# Side-chain edits in a minibinder designed against RimI

The target is the ribosomal protein S18 acetylase RimI, with the sequence: MIYYKDDELVIRNMEEADGQAFVEEFTAQGWHPDIAVYQKRIQDQAEGKCVALTAEYQGQPAGSVYVYLIPHNGPFKEKGWPEIHDFSVLQKYQRKGIGGKLMDAAEQIAGLYADTVCLAVGLHDGYGAAQRMYIKRGYIPDGTGVWYQGKQCEQYETVCTVDDDLVLFLSKKLRG

Its binding site combines an N-terminal strand (Ile2 to Lys5, preceded by Met1), a helix and its exit (Gln108 to Asp115), and a largely loop-built surface that includes Gly48, Lys49, Leu69, Ile70 and Lys77 to Trp81.

The starting design is a 64-residue minibinder: MKIRELTVFLEVEQPNEKGGKELKTYEVTLEIEVPEDDEARRETAIENQKDINAQAAETEKELQ

The predicted pose of the binder on its target:
Amino acid sequence: MIYYKDDELVIRNMEEADGQAFVEEFTAQGWHPDIAVYQKRIQDQAEGKCVALTAEYQGQPAGSVYVYLIPHNGPFKEKGWPEIHDFSVLQKYQRKGIGGKLMDAAEQIAGLYADTVCLAVGLHDGYGAAQRMYIKRGYIPDGTGVWYQGKQCEQYETVCTVDDDLVLFLSKKLRG
Amino acid sequence: MKIRELTVFLEVEQPNEKGGKELKTYEVTLEIEVPEDDEARRETAIENQKDINAQAAETEKELQ
């Protein structure tokens, strides 16, 4: 399915070949993604657990995002709100509006299943741009504070690493 | 059941004036029936995807 298309950009369901392309491109950026992660996302899509999206810019995989119908963890799991996972745009394709179009598609898809969509965003400075984008798009914190490795942190007690598993949960109302 | 709208882009091969085919892209809005209950919606996600694909395929046939 194609969720957005113009002369330069296509947003579509993720395909098997996209995983290898992302591995190659992120490795060139100095990261080391695991192909097995992309294979699991495609399998989850085939099982109806998520919608996996690829953005193609000028025919090349440029970004991805996943819409999970049930949150894995966090404060929204019992709310039944779909969750946006692993939003990313390759560095060389940033500031071209690709991220905005990916989020537009993800929110439209989430809107099939609920009137509210949620996500978790990392807290270290590598997530600074994503944090700002989510706030500008109308996402707000849920009020449960910080979560680490899928568990709410205990005030004054939890010891954690400032890594990708240290997150804040946000939500956005899609309709009235 | 409630209705949700989904905007998609359909690539359709159509006859040209020379007896060949050309590829055209259409922006279409699909109307998707979903259960009102959140749990029922999640349980029918595979069927919902099949319904989306079937509507897309039918619309493509109409555009040929």

The binder meets the site mainly through its first strand and its helix. Each round edits the best design so far, called the template. Every structure and every verdict on binding comes from computation, and none from measurement.

1. Arg4Ala/Val34Thr is worth a look, because it is predicted to impair binding severely. In the template, binder Arg4 forms a salt bridge with target Asp115, hydrogen bonds to the Gly111 backbone and lies against Leu112 and Arg175, while binder Val34 only grazes target Leu112. The variant cannot be placed reliably. Losing the arginine is the likelier cause, although the edits are not separated.

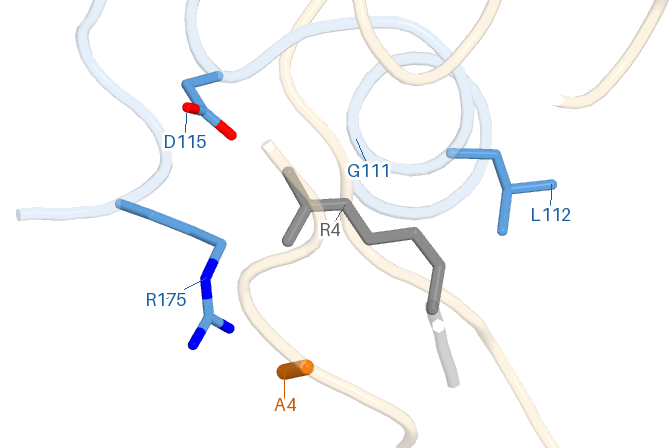
Arg4Ala laid onto the template's pose, with the old side chain in gray, the new one in orange and target Gly111, Leu112, Asp115 and Arg175 in blue. These views use one predicted model apiece and draw its polar contacts as dashes; the discussion ignores those that don't recur across predictions.

2. Ile46Leu renders the binder neither more nor less potent in the prediction. On the binder's helix, isoleucine rests against target Glu47 and Gly48, whereas leucine keeps only Gly48. The Glu47 contact therefore seems dispensable, and the template stands.

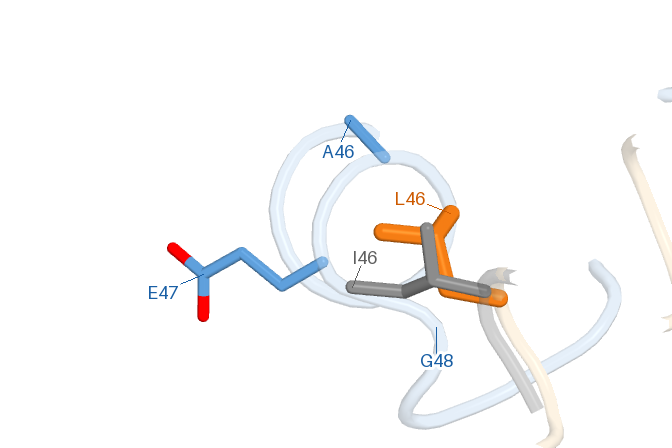
Ile46Leu beside target Ala46, Glu47 and Gly48.

3. Were the binder to take on Arg4Lys/Arg42Ser/Ile52Val, the predicted result would be a large loss of binding. In the template, binder Arg42 contacts target Ile70 and hydrogen bonds to the Gly80 backbone, while binder Ile52 skims target Met1 and Leu112. No credible complex emerges for the variant. Lysine keeps the charge of Arg4 without its branched hydrogen-bonding group, and serine lacks the reach of Arg42, so either edit could contribute.

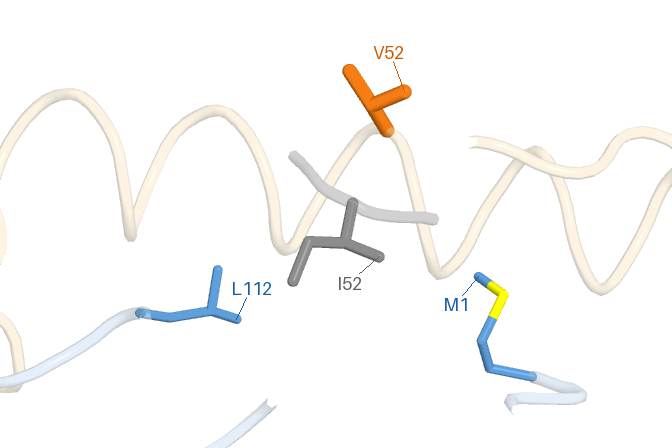
Ile52Val laid onto the template's pose, near target Met1 and Leu112.

4. Glu5Asp/Arg42Tyr merits attention, because it greatly weakens predicted binding. Binder Glu5 has only marginal contact with target Gln108 and Leu112, and the variant finds no dependable placement. A rigid, neutral ring plausibly cannot reproduce the bond from binder Arg42 to the target's loop, though the aspartate may share the blame.

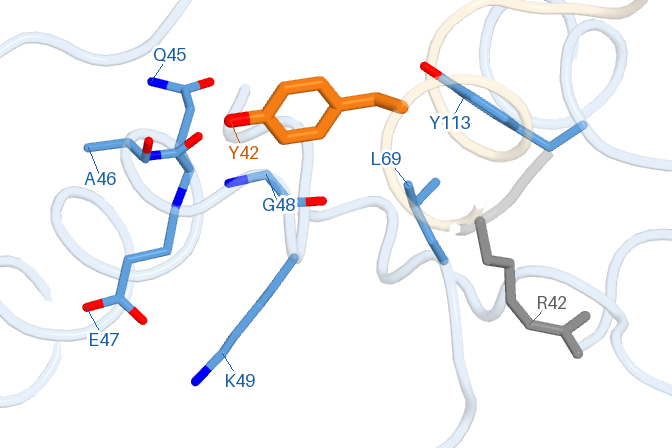
Arg42Tyr laid onto the template's pose, with target Gln45 to Lys49, Leu69 and Tyr113.

5. Glu5Thr renders the binder more potent in the prediction, and the variant becomes the template. Threonine itself only brushes target Leu112, but binder Val8, Leu10 and Ile32 gain contacts with target Tyr3, Met1 and Tyr113, respectively. Binder Leu6 and Phe9 release target Tyr3, and binder Arg4 draws away from the like charge of target Arg175. Since β-branched residues favor strands, the benefit may come from a better-seated first strand.

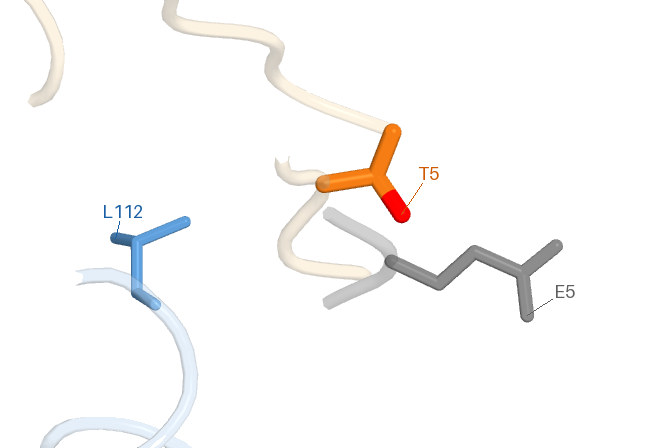
Glu5Thr beside target Leu112.

6. Were the binder to adopt Gln49Ile, predicted binding would fall steeply. From the binder's helix, Gln49 lies against target Gly48, Leu69 and Tyr113, and hydrogen bonds to that tyrosine through both backbone and side chain. Isoleucine scarcely reaches the tyrosine, the pose shifts, and binder Arg4 and Leu6 lose target Leu112. The glutamine appears to be a polar anchor that positions the whole binder.

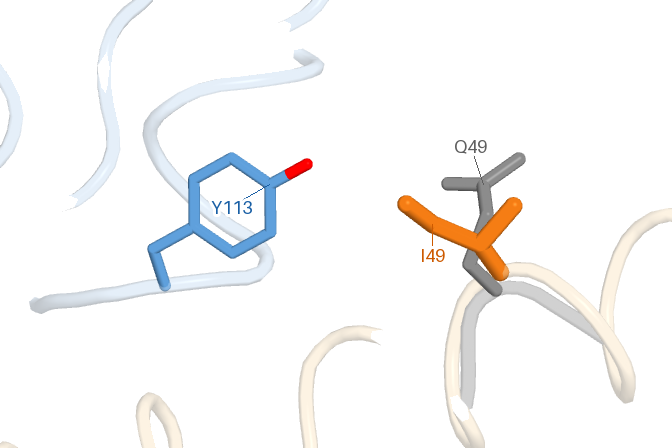
Gln49Ile beside target Tyr113, with the old binder laid onto the new pose.

7. Phe9Leu/Asp51Lys deserves a look, because it improves predicted binding, and both edits are carried forward. Binder Leu9 keeps the phenylalanine's packing and backbone-to-backbone hydrogen bond with target Ile2, so this strand pairing needs no aromatic ring. Binder position 51 has no lasting contact before or after. Elsewhere, binder Arg4 gains target Tyr113 and binder Leu6 regains target Tyr3, while binder Thr7 loses its backbone bond to target Gln108. These mixed changes do not clearly explain the gain.

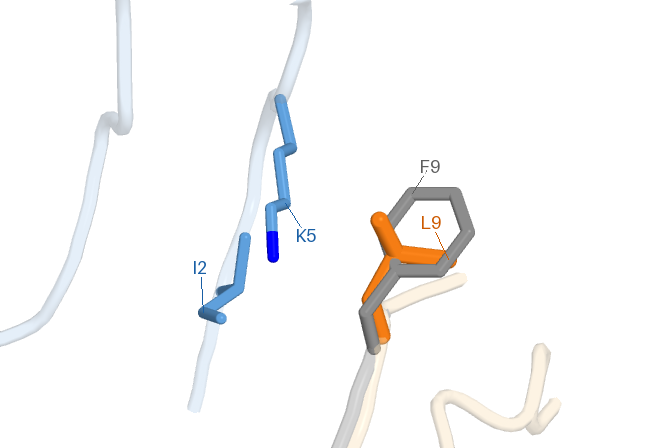
Phe9Leu beside target Ile2 and Lys5.

8. Asp38Pro leaves the binder's modelled potency about the same, and it is not retained. Binder Asp38 forms a salt bridge with target Lys79, whereas proline makes no persistent contact. The bridge seems to add little in this template, as is common for charge pairs that compete with water.

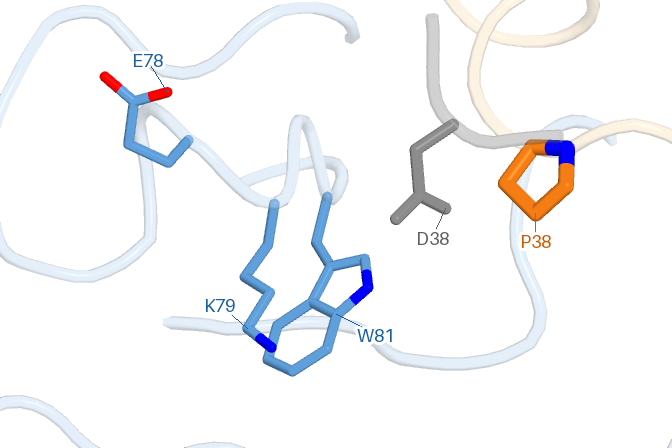
Asp38Pro near target Glu78, Lys79 and Trp81.

9. Were the binder to take on Thr7Lys/Arg41Lys/Ile46Val, the expected result would be improved binding, and all three edits enter the template. Binder position 7 stays clear of the target, and Val46 preserves the isoleucine's contacts with target Gly48 and Lys49. Binder Lys41 settles against target Gly80, giving up the arginine's contacts with Tyr113, Ala114 and the Lys79 backbone. Binder Asp38 now hydrogen bonds to the target's Gly80 backbone, and binder Arg42 reaches target Lys79. A closer fit to this loop may explain the gain, but no single edit can be credited.

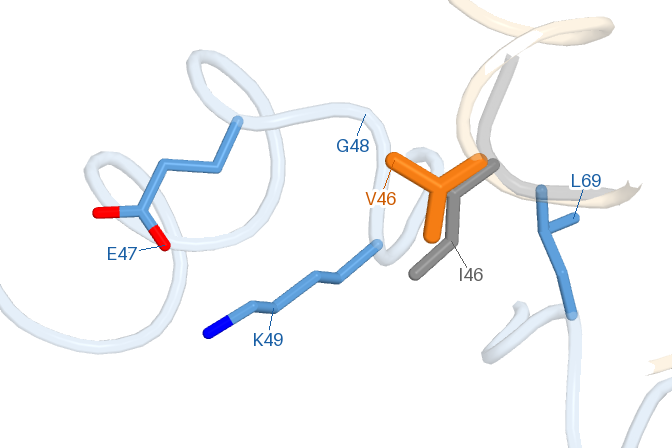
Ile46Val with target Glu47, Gly48, Lys49 and Leu69.

10. Lys41Asp is worth examining, because it sharply impairs computed binding. The aspartate loses the lysine's contact with target Gly80, and binder Arg4 and Val34 both part from target Tyr113. Binder Asp38 also ends up near the like charge of target Asp115. Position 41 probably suits a long, basic side chain because the target's Glu78 and Asp115 flank this region.

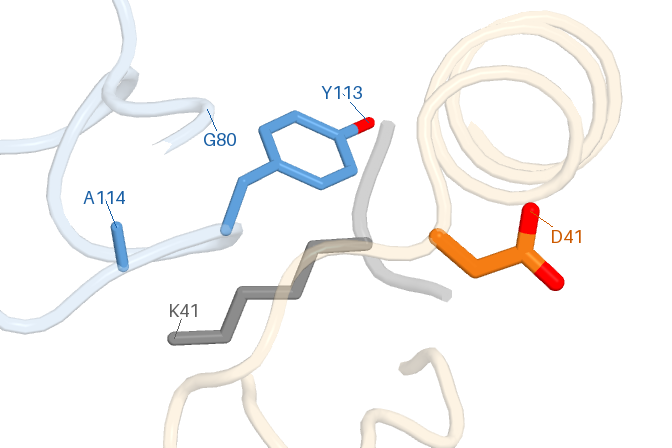
Lys41Asp near target Gly80, Tyr113 and Ala114.

11. Glu11Leu/Asp38Pro/Gln49Lys renders the binder far less potent in the prediction, with no trustworthy bound arrangement. The edits remove the side chains that form a salt bridge to target Lys5 and hydrogen bonds to target Gly80 and Tyr113, respectively. Round 6 casts suspicion on the loss of glutamine, but even the proline may matter now that binder Asp38 has different contacts.

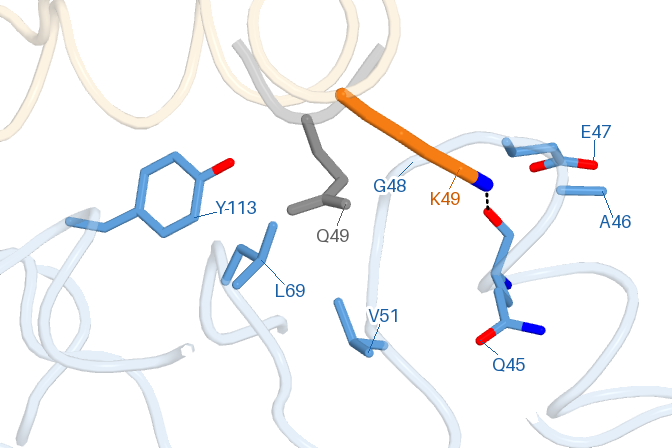
Gln49Lys with target Gln45 to Gly48, Val51, Leu69 and Tyr113.

12. Were the binder to acquire Glu11Met, the result would be a loss of predicted binding. Methionine still lies against target Ile2 but cannot form the glutamate's salt bridge with target Lys5. As the packing survives, the charge is probably what counts at this end of the binder's first strand.

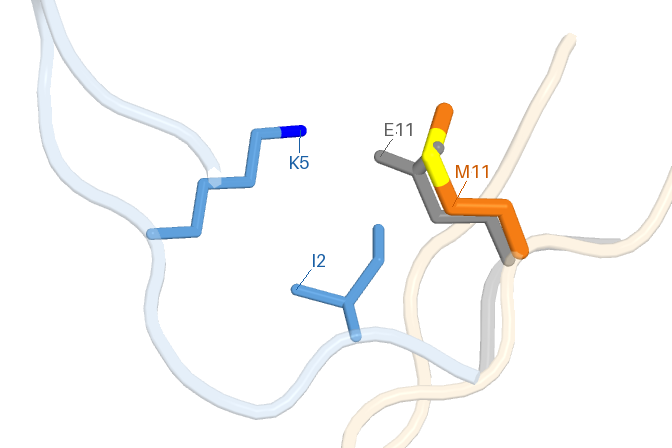
Glu11Met beside target Ile2 and Lys5.

13. Ala45Glu merits a look, because it is expected to impair binding heavily. Binder Ala45 fits against the hydrophobic target residues Leu69 and Ile70. Glutamate keeps Leu69 but exchanges Ile70 for Tyr113, which in turn loses binder Arg4 and Val34. The space appears too tight and too nonpolar for a larger, charged side chain.

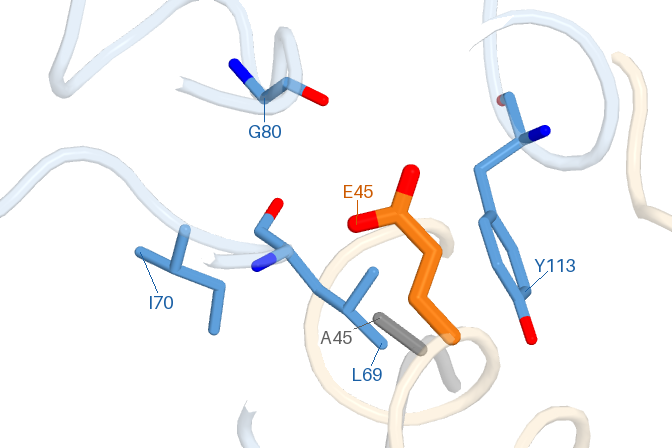
Ala45Glu among target Leu69, Ile70, Gly80 and Tyr113.

14. Leu30Arg/Ala56Leu makes the binder much less potent as modelled. Leu30, on the binder's second strand, lightly touches target Met1, and arginine loses even that. Binder Leu56 contacts Met1 as alanine did, while binder Arg4 loses target Tyr113 and Ala114 and binder Leu6 loses target Gln108. Added charge or bulk may disturb the binder's own packing, but the contacts do not settle the cause.

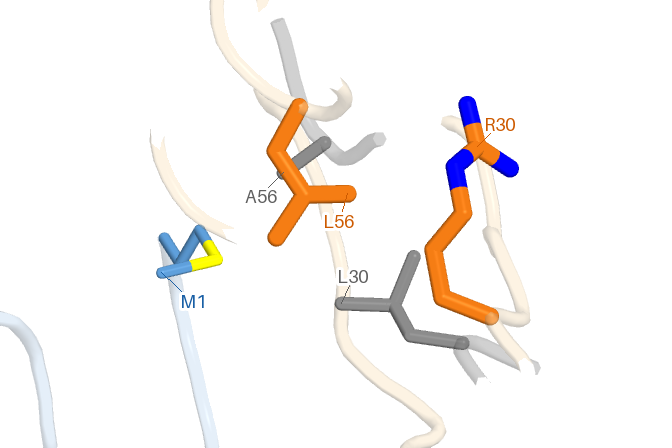
Ala56Leu and Leu30Arg near target Met1.

15. Were the binder to take on Leu30Met/Arg42Asn, a large loss of binding would be expected. Methionine grazes target Met1 just as leucine does. Binder Arg42, however, now lies along target Ile70, Glu78 and Lys79, holding Glu78 by a salt bridge and a hydrogen bond to its backbone. The short, neutral asparagine keeps none of this, which makes it the more probable cause.

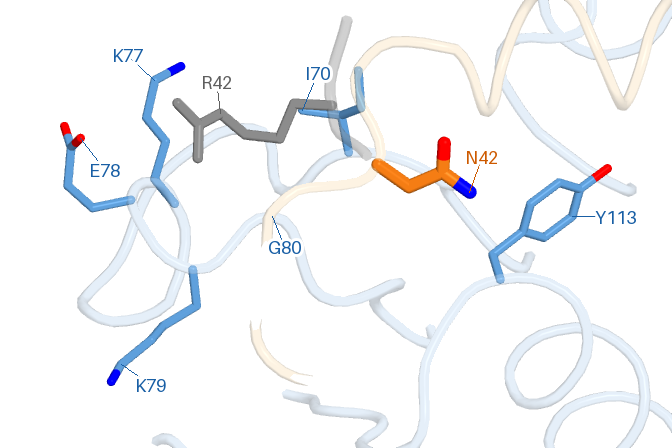
Arg42Asn with target Ile70, Lys77 to Gly80 and Tyr113.

16. Val46Tyr is worth a look, because it hardly moves predicted binding, and the template keeps valine. Tyrosine retains target Gly48 and Lys49 and adds Leu69 and Ile70. Together with round 2, this suggests a permissive position where extra contact brings no clear benefit.

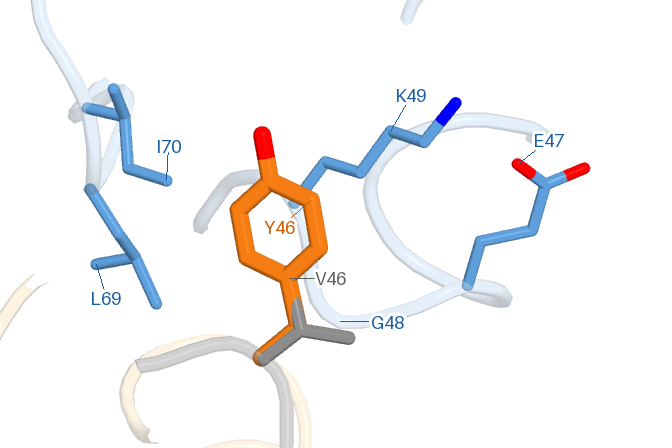
Val46Tyr with target Glu47, Gly48, Lys49, Leu69 and Ile70.

17. Lys2Arg renders the binder less potent in the prediction. Both side chains only skirt target Asp115, so the local contacts do not explain the decline. Farther away, binder Asp38 loses its hydrogen bond to target Gly80, and binder Lys41 and Arg42 lose packing against the same loop, suggesting an indirect effect.

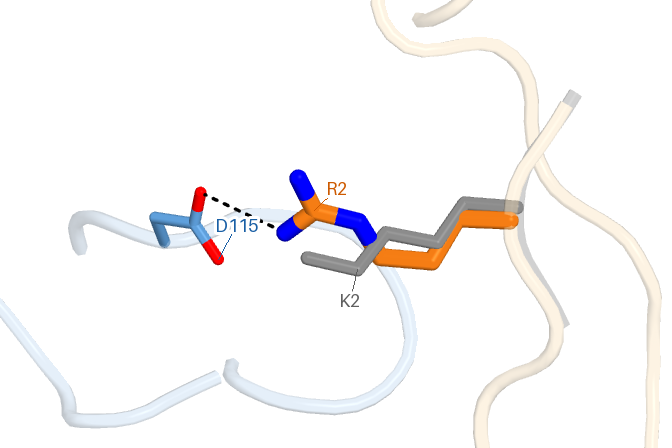
Lys2Arg beside target Asp115.

18. Were the binder to adopt Lys2Leu/Arg42Gln, computed binding would weaken. Binder Leu2 loses the faint contact with target Asp115, and binder Gln42 touches only target Gly80 in place of Ile70, Glu78 and Lys79. Binder Arg4 also loses its hydrogen bond to target Gly111. The missing salt bridge to Glu78 is a plausible cause, although round 17 shows that position 2 can matter too.

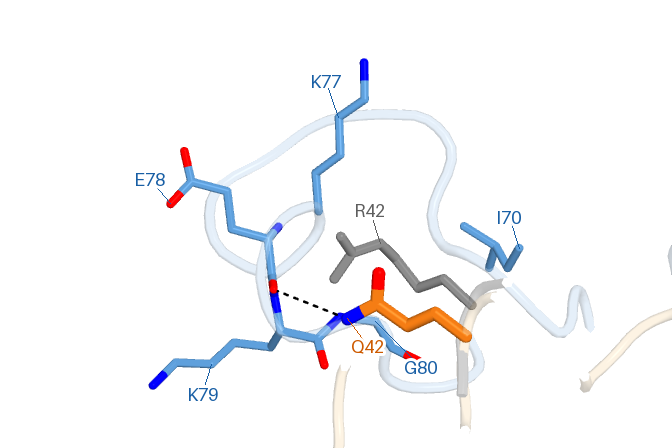
Arg42Gln with target Ile70 and Lys77 to Gly80.

The best design is the template from round 9, carrying Glu5Thr/Thr7Lys/Phe9Leu/Arg41Lys/Ile46Val/Asp51Lys. It is predicted to bind far better than the starting design, through a confidently modelled interface. Its sequence is: MKIRTLKVLLEVEQPNEKGGKELKTYEVTLEIEVPEDDEAKRETAVENQKKINAQAAETEKELQ

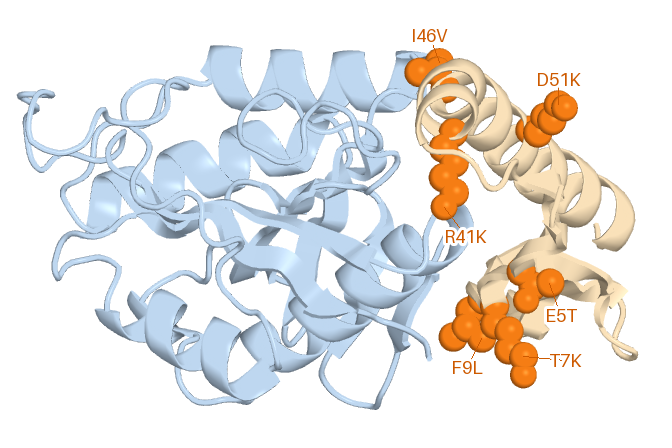
The final complex, with the target in pale blue, the binder in pale orange and the side chains that differ from the start as orange spheres.

The predictions favor a binder whose first strand is secured at both ends. At one end, Leu9 pairs with the backbone of target Ile2 and an acidic residue at binder position 11 meets target Lys5. At the other, binder Arg4 engages target Gly111 and Asp115. Threonine is preferred to glutamate at binder position 5. Nonpolar binder residues supply the packing, with Val8 and Ala56 against target Met1, and Leu6, Ile32, Val34 and Ile52 over target Leu112 and Tyr113.

On the binder's helix, the predictions favor glutamine at 49 to hydrogen bond with target Tyr113, a small residue at 45 against target Leu69 and Ile70, and long basic side chains at 41 and 42 facing the target's Glu78 loop. The case for binder Arg4 and Arg42 is consistent but rests on combined edits, while position 46 accepts side chains of varied size. The changes to avoid are acids at 41 or 45, hydrophobic replacements at 11 or 49, arginine at 2, and the combination of charge at 30 with bulk at 56.